Scientist: The target is a PilT domain protein from Granulicella mallensis: MRVLVDGHAFVWALLQDPRVSKKARSILFSEEHELFFSLATLWELSLKIRLGKLRNLTSSIAYLNDELAEYRITVLPITYQDILTVEHLESHHRDPFDRVLIAQAINNSLTLLTNDSNIKLYSNVTTLW

The starting design is an 82-residue minibinder: GRRRSREEREERTREFIAQMYVSEEERALMLRVYDIGLKGGEPTLEELEIQREALKFYPPEEAAEARRLLEEAMAAARAAQQ

Modelled complex:
């Protein structure tokens, strides 16, 4: 499968967080799937870090980037077409980072690895958890 | 490029956790949660309680499914101790 990873799912899995399902963990750490990670998700995480959540932004982003490379996860840039697709999405929720994630899944024909019930409302996106 | 050893990567993960959380209480709990997950196998009742306690730092709606599953696992662990 070609799988786009929800913003927090990868970090939760790295940290052994119990919020990650057994199925989601199996998908994230199996070699049989092509894994993708949105640049929008890295941006979202960096904003949360800058809002005073972490003490060292540069080493934290570098760590995440190294782990993405270790698991052979491809980071997708945000394209002009992604922005256009976001504009035309149904209005099931307001989170701009989720909307970019959904748009990238559509434009690149990716299955979204997510537990978010709002994302499941989008009829042209396949989700797993 | 040089691949880091498993031990080096685990130490970097612990450093990331230590830097990620401002609250000492949350940091300590997240480090314990990480070590429980690394150990593998079935968590003990005490380990499940630690995992559940860590969920208090997240919005309730984001933690609801995990809390439910942990409560179920804790009930099963209690039954198995009899």
């Amino acid at each position: 499968m070609r799988v786009l990873v929800d913003g927090h799912a990868f970090v939760w899995a790295l940290l052994q967080d119990p919020r990650v399902s057994k199925k989601a963990r199996s998908i994230l750490f199996s070699e049989e799937h092509e894994l993708f990670f949105s640049l929008a998700t890295l941006w979202e995480l960096s904003l949360k870090i800058r809002l005073g959540k972490l003490r060292n932004l540069t080493s934290s982003i570098a760590y995440l980037n190294d782990e993405l490379a270790e698991y052979r996860i491809t980071v997708l840039p945000i394209t002009y077409q992604d922005i256009l697709t976001v504009e035309h999405l149904e209005s099931h929720h307001r989170d701009p980072f989720d909307r970019v994630l959904i748009a990238q899944a559509i434009n690149n024909s990716l299955t979204l690895l997510t537990n978010d019930s709002n994302i499941k409302l989008y009829s042209n996106v396949t989700t797993l958890w | 490029g040089r691949r880091r050893s498993r031990e080096e990567r685990e130490e970097r993960t612990r450093e990331f956790i230590a830097q990620m959380y401002v609250s000492e209480e949350e940091r300590a709990l997240m480090l314990r949660v990480y070590d429980i997950g690394l150990k593998g196998g079935e968590p003990t009742l005490e380990e499940l309680e630690i995992q559940r306690e860590a969920l208090k730092f997240y919005p309730p709606e984001e933690a609801a499914e995990a809390r439910r599953l942990l409560e179920e696992a804790m009930a099963a662990a209690r039954a198995a101790q009899q």

Where do they meet?

Colleague: The binder's first helix lies against target Leu15 and Tyr63, with nearby arginines reaching the target's acidic Asp66, Glu67 and Glu70. Other binder residues touch target loops around Gln16, Arg19 and Arg55. All structures and binding effects here are computed from modelled interfaces, not measured.

Scientist: What does Q19N, in the first helix, do?

Colleague: Predicted affinity is higher, so the change is kept. Binder Gln19 hydrogen-bonds to target Ser59 and, through its backbone, to Arg55. The shorter asparagine only grazes that loop, but binder Tyr21 gains contact with target Gly52. Perhaps a smaller residue lets the neighbouring segment settle.

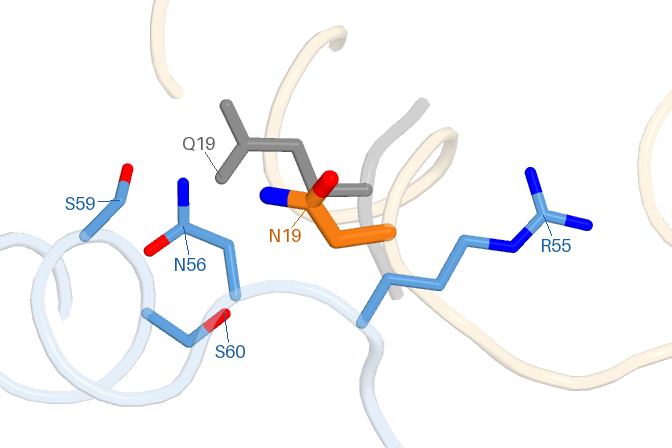
Q19N beside target Arg55, Asn56, Ser59 and Ser60, with the old side chain gray, the new orange and target residues blue. Dashes in these pictures mark polar contacts in a single prediction; the text counts only contacts that most of the models share.

Scientist: And F16L, in the same helix?

Colleague: The predicted effect is negative. Binder Phe16 nestles among target Val11, Leu15, Ser60, Tyr63 and Leu64. Leucine reaches only Leu54 and Tyr63, probably leaving this largely hydrophobic patch underfilled.

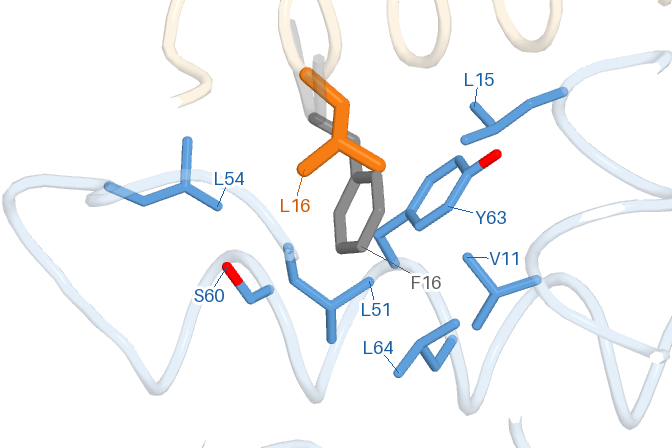
F16L among target Val11, Leu15, Leu54, Tyr63 and Leu64.

Scientist: What about N19E?

Colleague: Predicted affinity is lower. Where asparagine brushes the loop, glutamate leans on target Leu54 and hydrogen-bonds to Ser60, while binder Tyr21 loses target Gly52. As with glutamine, extra length may cost more than a hydrogen bond repays.

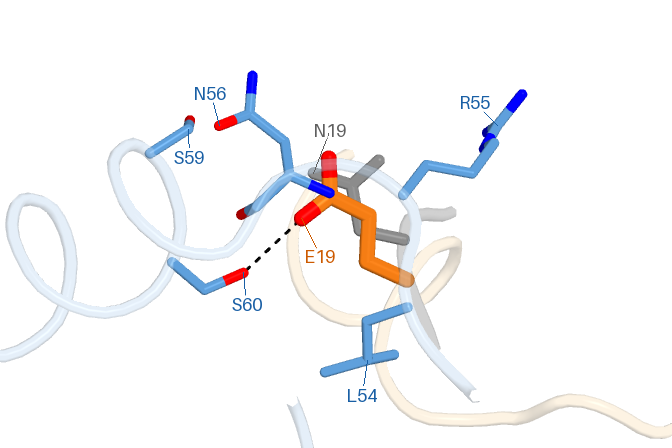
N19E near target Leu54, Arg55, Ser59 and Ser60.

Scientist: And an aromatic ring there, N19Y?

Colleague: The predicted effect is strongly negative. Tyrosine rests against target Ser59, but binder Tyr21 leaves target Gly52 and binder Arg3 loses its salt bridge to target Glu70. This again suggests little room for bulk.

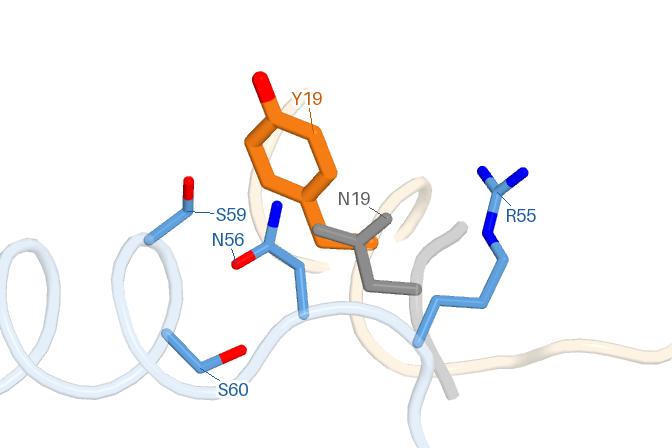
N19Y near target Arg55, Asn56, Ser59 and Ser60.

Scientist: How does E65I, in the fourth helix, fare?

Colleague: It lowers predicted affinity. Binder Glu65 skims target Trp129, whereas isoleucine has no lasting partner. Binder Gln51 gains target Pro18 and binder Phe16 loses target Val11, but these contacts offer no clear explanation.

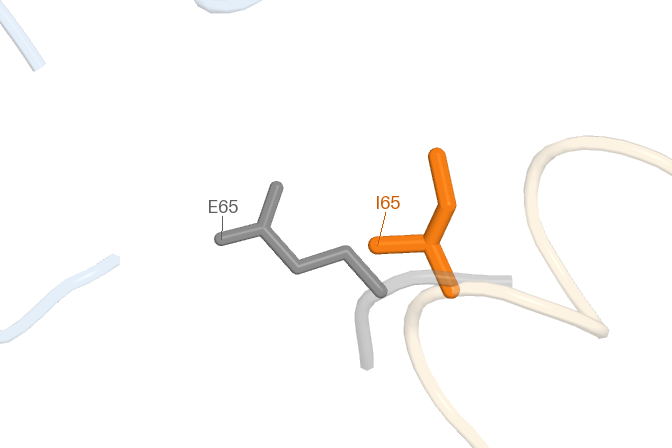
E65I, with the old binder laid onto the new pose and no target residue close enough to draw.

Scientist: Suppose T13S, Y34L and L55I come together?

Colleague: Their predicted effect is negative. Binder Thr13 touches and hydrogen-bonds to target Tyr63; serine bonds to the target's Leu14 backbone instead. In the second helix, Leu34 keeps the tyrosine's contacts with target Leu15 and Gln16, while in the third, Ile55 loses a faint touch on target Pro18 and Arg19. The binder shifts and its salt bridges rearrange, so no single change can be blamed.

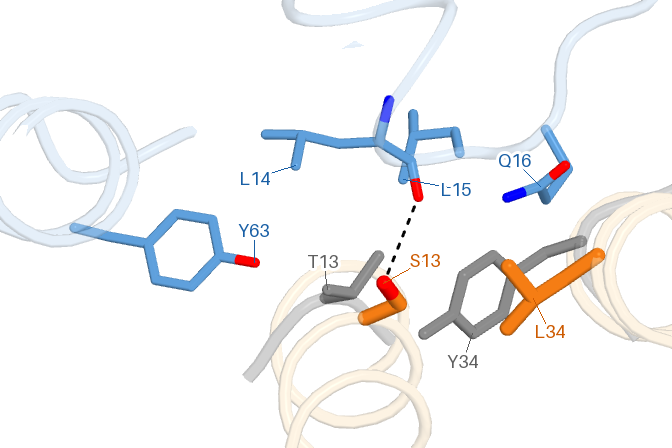
Y34L and T13S with target Leu14, Leu15, Gln16 and Tyr63.

Scientist: What about R9K and T13F with N19Y?

Colleague: Predicted affinity is much lower, and the binder cannot be placed reliably. In the best design so far, binder Arg9 pairs with target Glu67 and Glu70, and binder Thr13 bonds to target Tyr63. Lysine keeps the charge, but phenylalanine has no hydroxyl. N19Y is already costly alone, so the others' share is unclear.

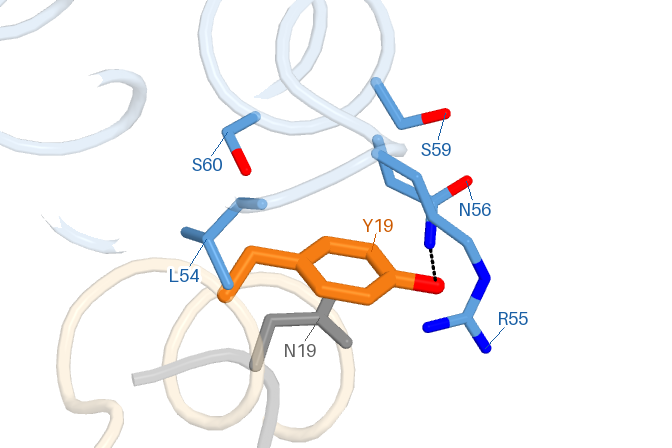
N19Y beside target Leu54, Arg55, Asn56, Ser59 and Ser60.

Scientist: And F16L combined with M20S and A54L?

Colleague: The predicted effect is positive, and all three are carried forward alongside Q19N. The binder repositions. Leu16 gives up most of the phenylalanine's patch, meeting target Leu57, Thr58 and Tyr63 and hydrogen-bonding to Thr58 through its backbone. In the following loop, Ser20 touches target Asn56, where methionine only grazed target Leu15 and Leu54. Binder Tyr21 gains a backbone hydrogen bond with target Arg55.

Scientist: Which change is responsible?

Colleague: None is isolated. Binder position 54 makes no stable target contact before or after, and F16L alone lowers predicted affinity. The combination seems to allow a closer backbone fit against the target loop.

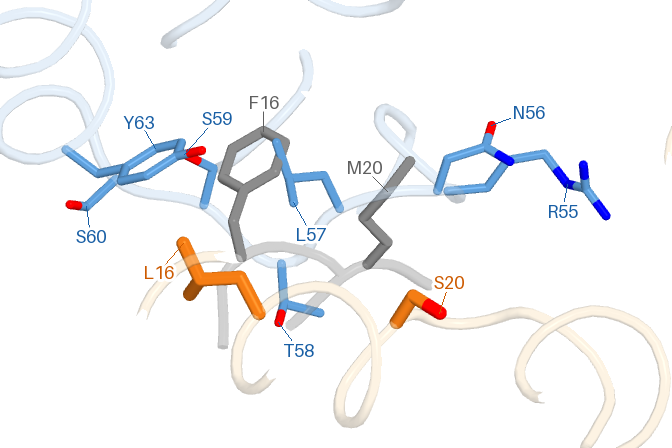
F16L and M20S with target Arg55, Asn56, Leu57, Thr58 and Tyr63.

Scientist: From that design, what does E62Q do?

Colleague: Predicted affinity is lower. Binder Glu62, in the fourth helix, forms a salt bridge with target Arg19, which neutral glutamine reduces to a hydrogen bond. Binder Arg4 and Arg9 also lose their links to target Asp66 and Glu67, respectively. The negative charge appears to matter.

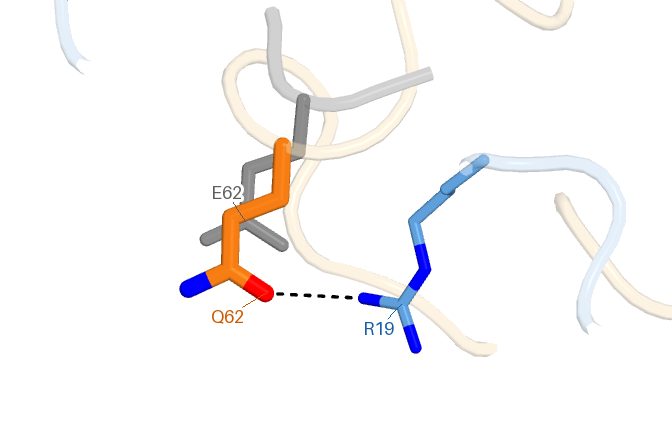
E62Q beside target Arg19.

Scientist: What about a smaller ring, Y34H?

Colleague: It has a large negative predicted effect. Like tyrosine, histidine lies against target Leu15 and Gln16, yet binder Arg9 loses its salt bridges to target Glu67 and Glu70, despite binder Arg4 picking up Glu70. The larger ring may help hold the binder's orientation.

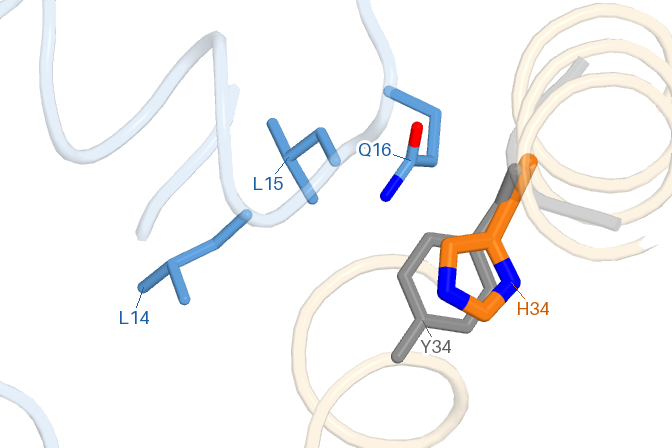
Y34H with target Leu14, Leu15 and Gln16.

Scientist: And next door, V33A?

Colleague: Predicted affinity is far lower, with no dependable binding arrangement. Binder Val33 only brushes target Gln16 and Pro18, too little to explain this. It may support the binder's own helix packing.

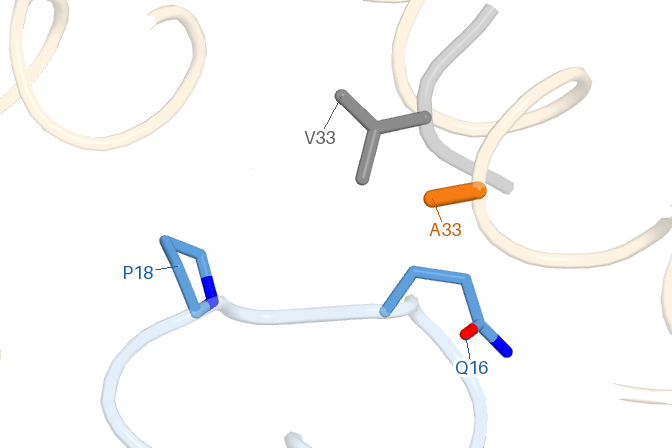
V33A near target Gln16 and Pro18.

Scientist: How do I17L, Y21A and L55I fare together?

Colleague: The predicted effect is strongly negative. Binder Leu17 keeps the isoleucine's contact with target Leu15. Tyr21, however, lies across target Gly52, Arg55 and Thr58, while alanine scarcely reaches that loop and lacks the backbone bond. Ile55 loses target Pro18, and binder Tyr58 stops pressing against target Asp17. Removing the ring is a plausible cause, though it isn't isolated.

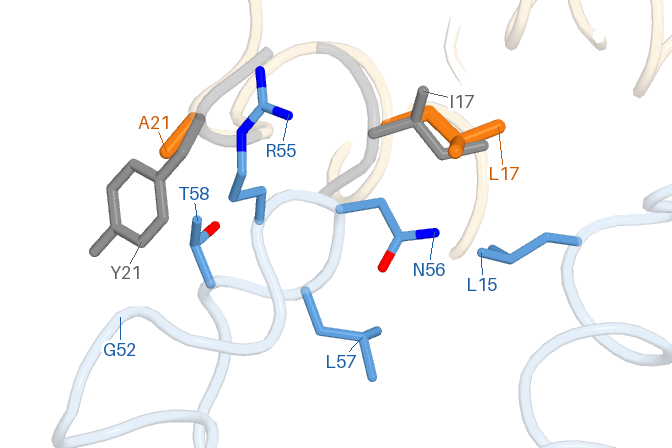
Y21A and I17L with target Leu15, Gly52, Arg55 and Thr58.

Scientist: What does L16V do?

Colleague: Predicted affinity is essentially unchanged, so the best design so far keeps leucine. Valine still touches target Leu57 and Tyr63 but loses Thr58. Binder Asn19 gains a backbone hydrogen bond to that threonine, which may compensate.

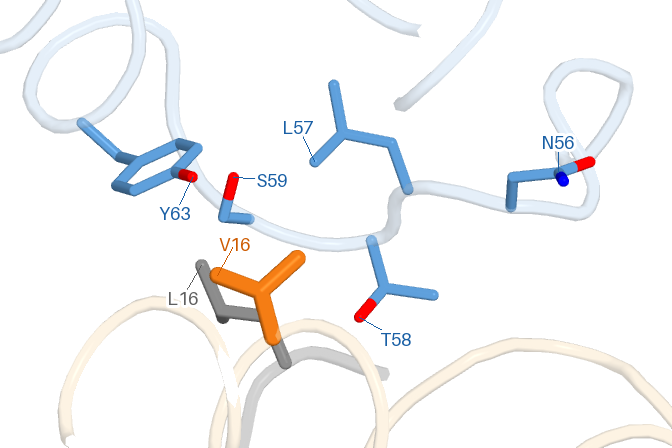
L16V with target Leu57, Thr58 and Tyr63.

Scientist: And R12N, one helical turn earlier?

Colleague: The predicted effect is negative. Binder Arg12 lies along target Tyr63 and forms a salt bridge with Asp66. Asparagine holds neither, presumably being too short and uncharged.

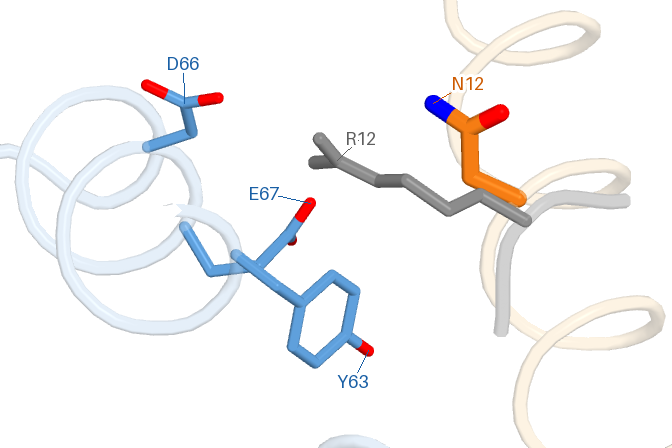
R12N near target Tyr63, Asp66 and Glu67.

Scientist: What about Y34A, Q51R and E62D?

Colleague: Predicted affinity is much lower, and the modelled placement is uncertain. Alanine removes the ring facing target Leu15 and Gln16, arginine adds charge where binder Gln51 touches target Pro18, and aspartate shortens the acid reaching target Arg19. Any of these could contribute.

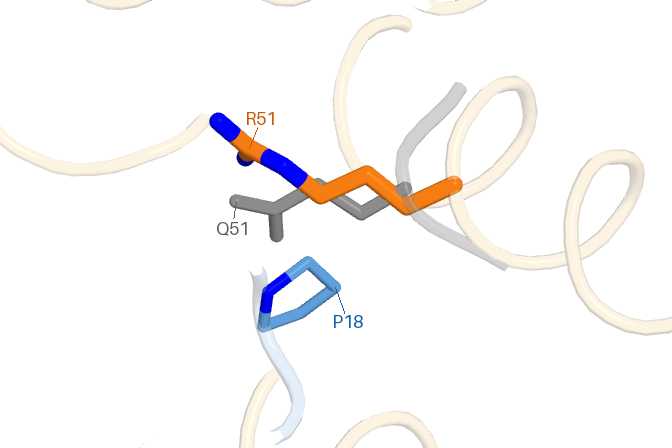
Q51R near target Pro18, with the variant laid onto the earlier design's pose.

Scientist: And Y58W, in the loop after the third helix?

Colleague: Its predicted effect is sharply negative, leaving no trustworthy model of the complex. Binder Tyr58 sits against target Asp17 and Arg19 and hydrogen-bonds to Asp17. Tryptophan is bulkier and lacks the hydroxyl, so it probably cannot reproduce that fit.

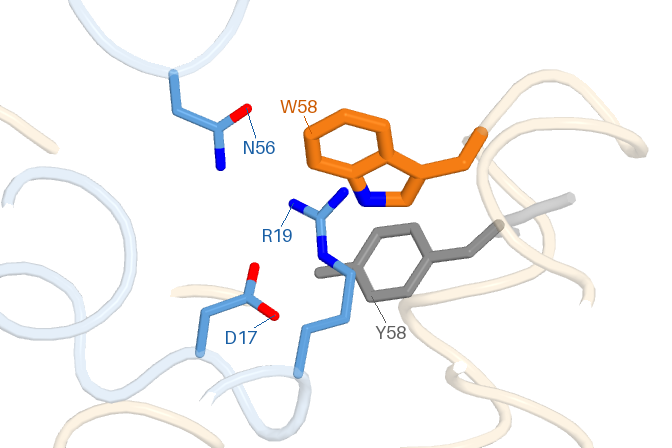
Y58W with target Asp17, Arg19 and Asn56.

Scientist: What if it's Y58L?

Colleague: Predicted affinity is again far lower. Leucine keeps target Arg19 but loses Asp17, the binder shifts, and its Arg9 parts from target Glu67. With larger and smaller replacements both costly, tyrosine's shape and hydroxyl seem important.

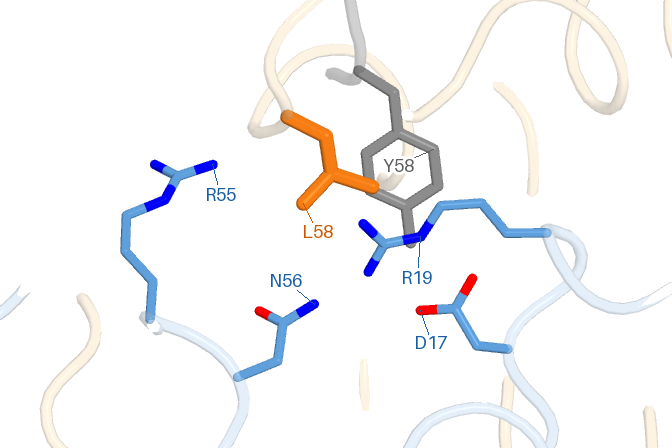
Y58L with target Asp17, Arg19, Arg55 and Asn56.

Scientist: And Y21L, Y34P and E42Y together?

Colleague: The predicted effect is strongly negative, and no convincing bound position emerges. Leucine replaces the ring on the target's Arg55 loop, proline could disrupt the binder's second helix, and tyrosine removes the loop charge that pairs with target Lys22. Their separate effects are unknown.

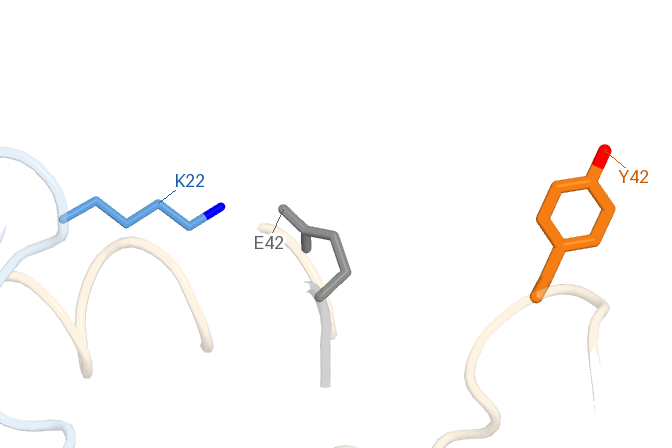
E42Y near target Lys22, with the variant laid onto the earlier design's pose.

Scientist: Which design is best overall?

Colleague: The one carrying F16L, Q19N, M20S and A54L. Its interface is confidently modelled, and its predicted affinity is much higher than the starting design's.

Its sequence is: GRRRSREEREERTRELIANSYVSEEERALMLRVYDIGLKGGEPTLEELEIQRELLKFYPPEEAAEARRLLEEAMAAARAAQQ

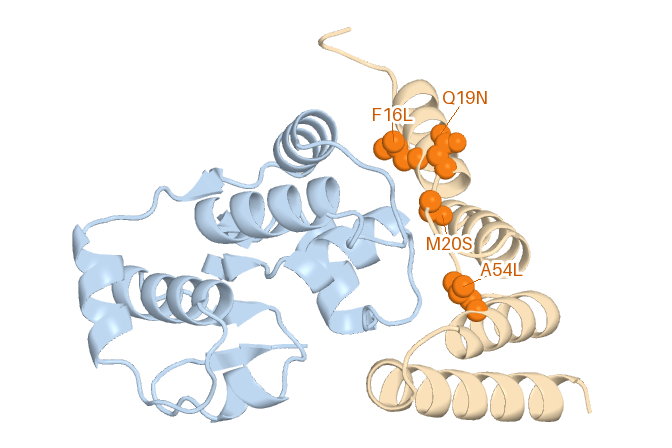
The final complex, with the target pale blue, the binder pale orange and side chains that differ from the start as orange spheres.

Scientist: So what does this target want from a binder?

Colleague: The predictions favor complementary charges: binder Arg9 and Arg12 facing target Asp66, Glu67 and Glu70, and binder Glu62 facing target Arg19. They favor tyrosine at binder position 34, against target Leu15 and Gln16, and at 58, bonding to target Asp17. Binder Tyr21 probably helps hold the target's Arg55 loop, though that evidence comes only from combined changes.

Along that loop, the predictions favor compact binder residues: asparagine at 19, and leucine or valine at 16 when Ser20 and Leu54 accompany it. They argue against shrinking Phe16 on its own, putting bulk at 19, neutralizing Arg12 or Glu62, replacing Tyr34 or Tyr58, and trimming Val33, however slight its contact with the target looks.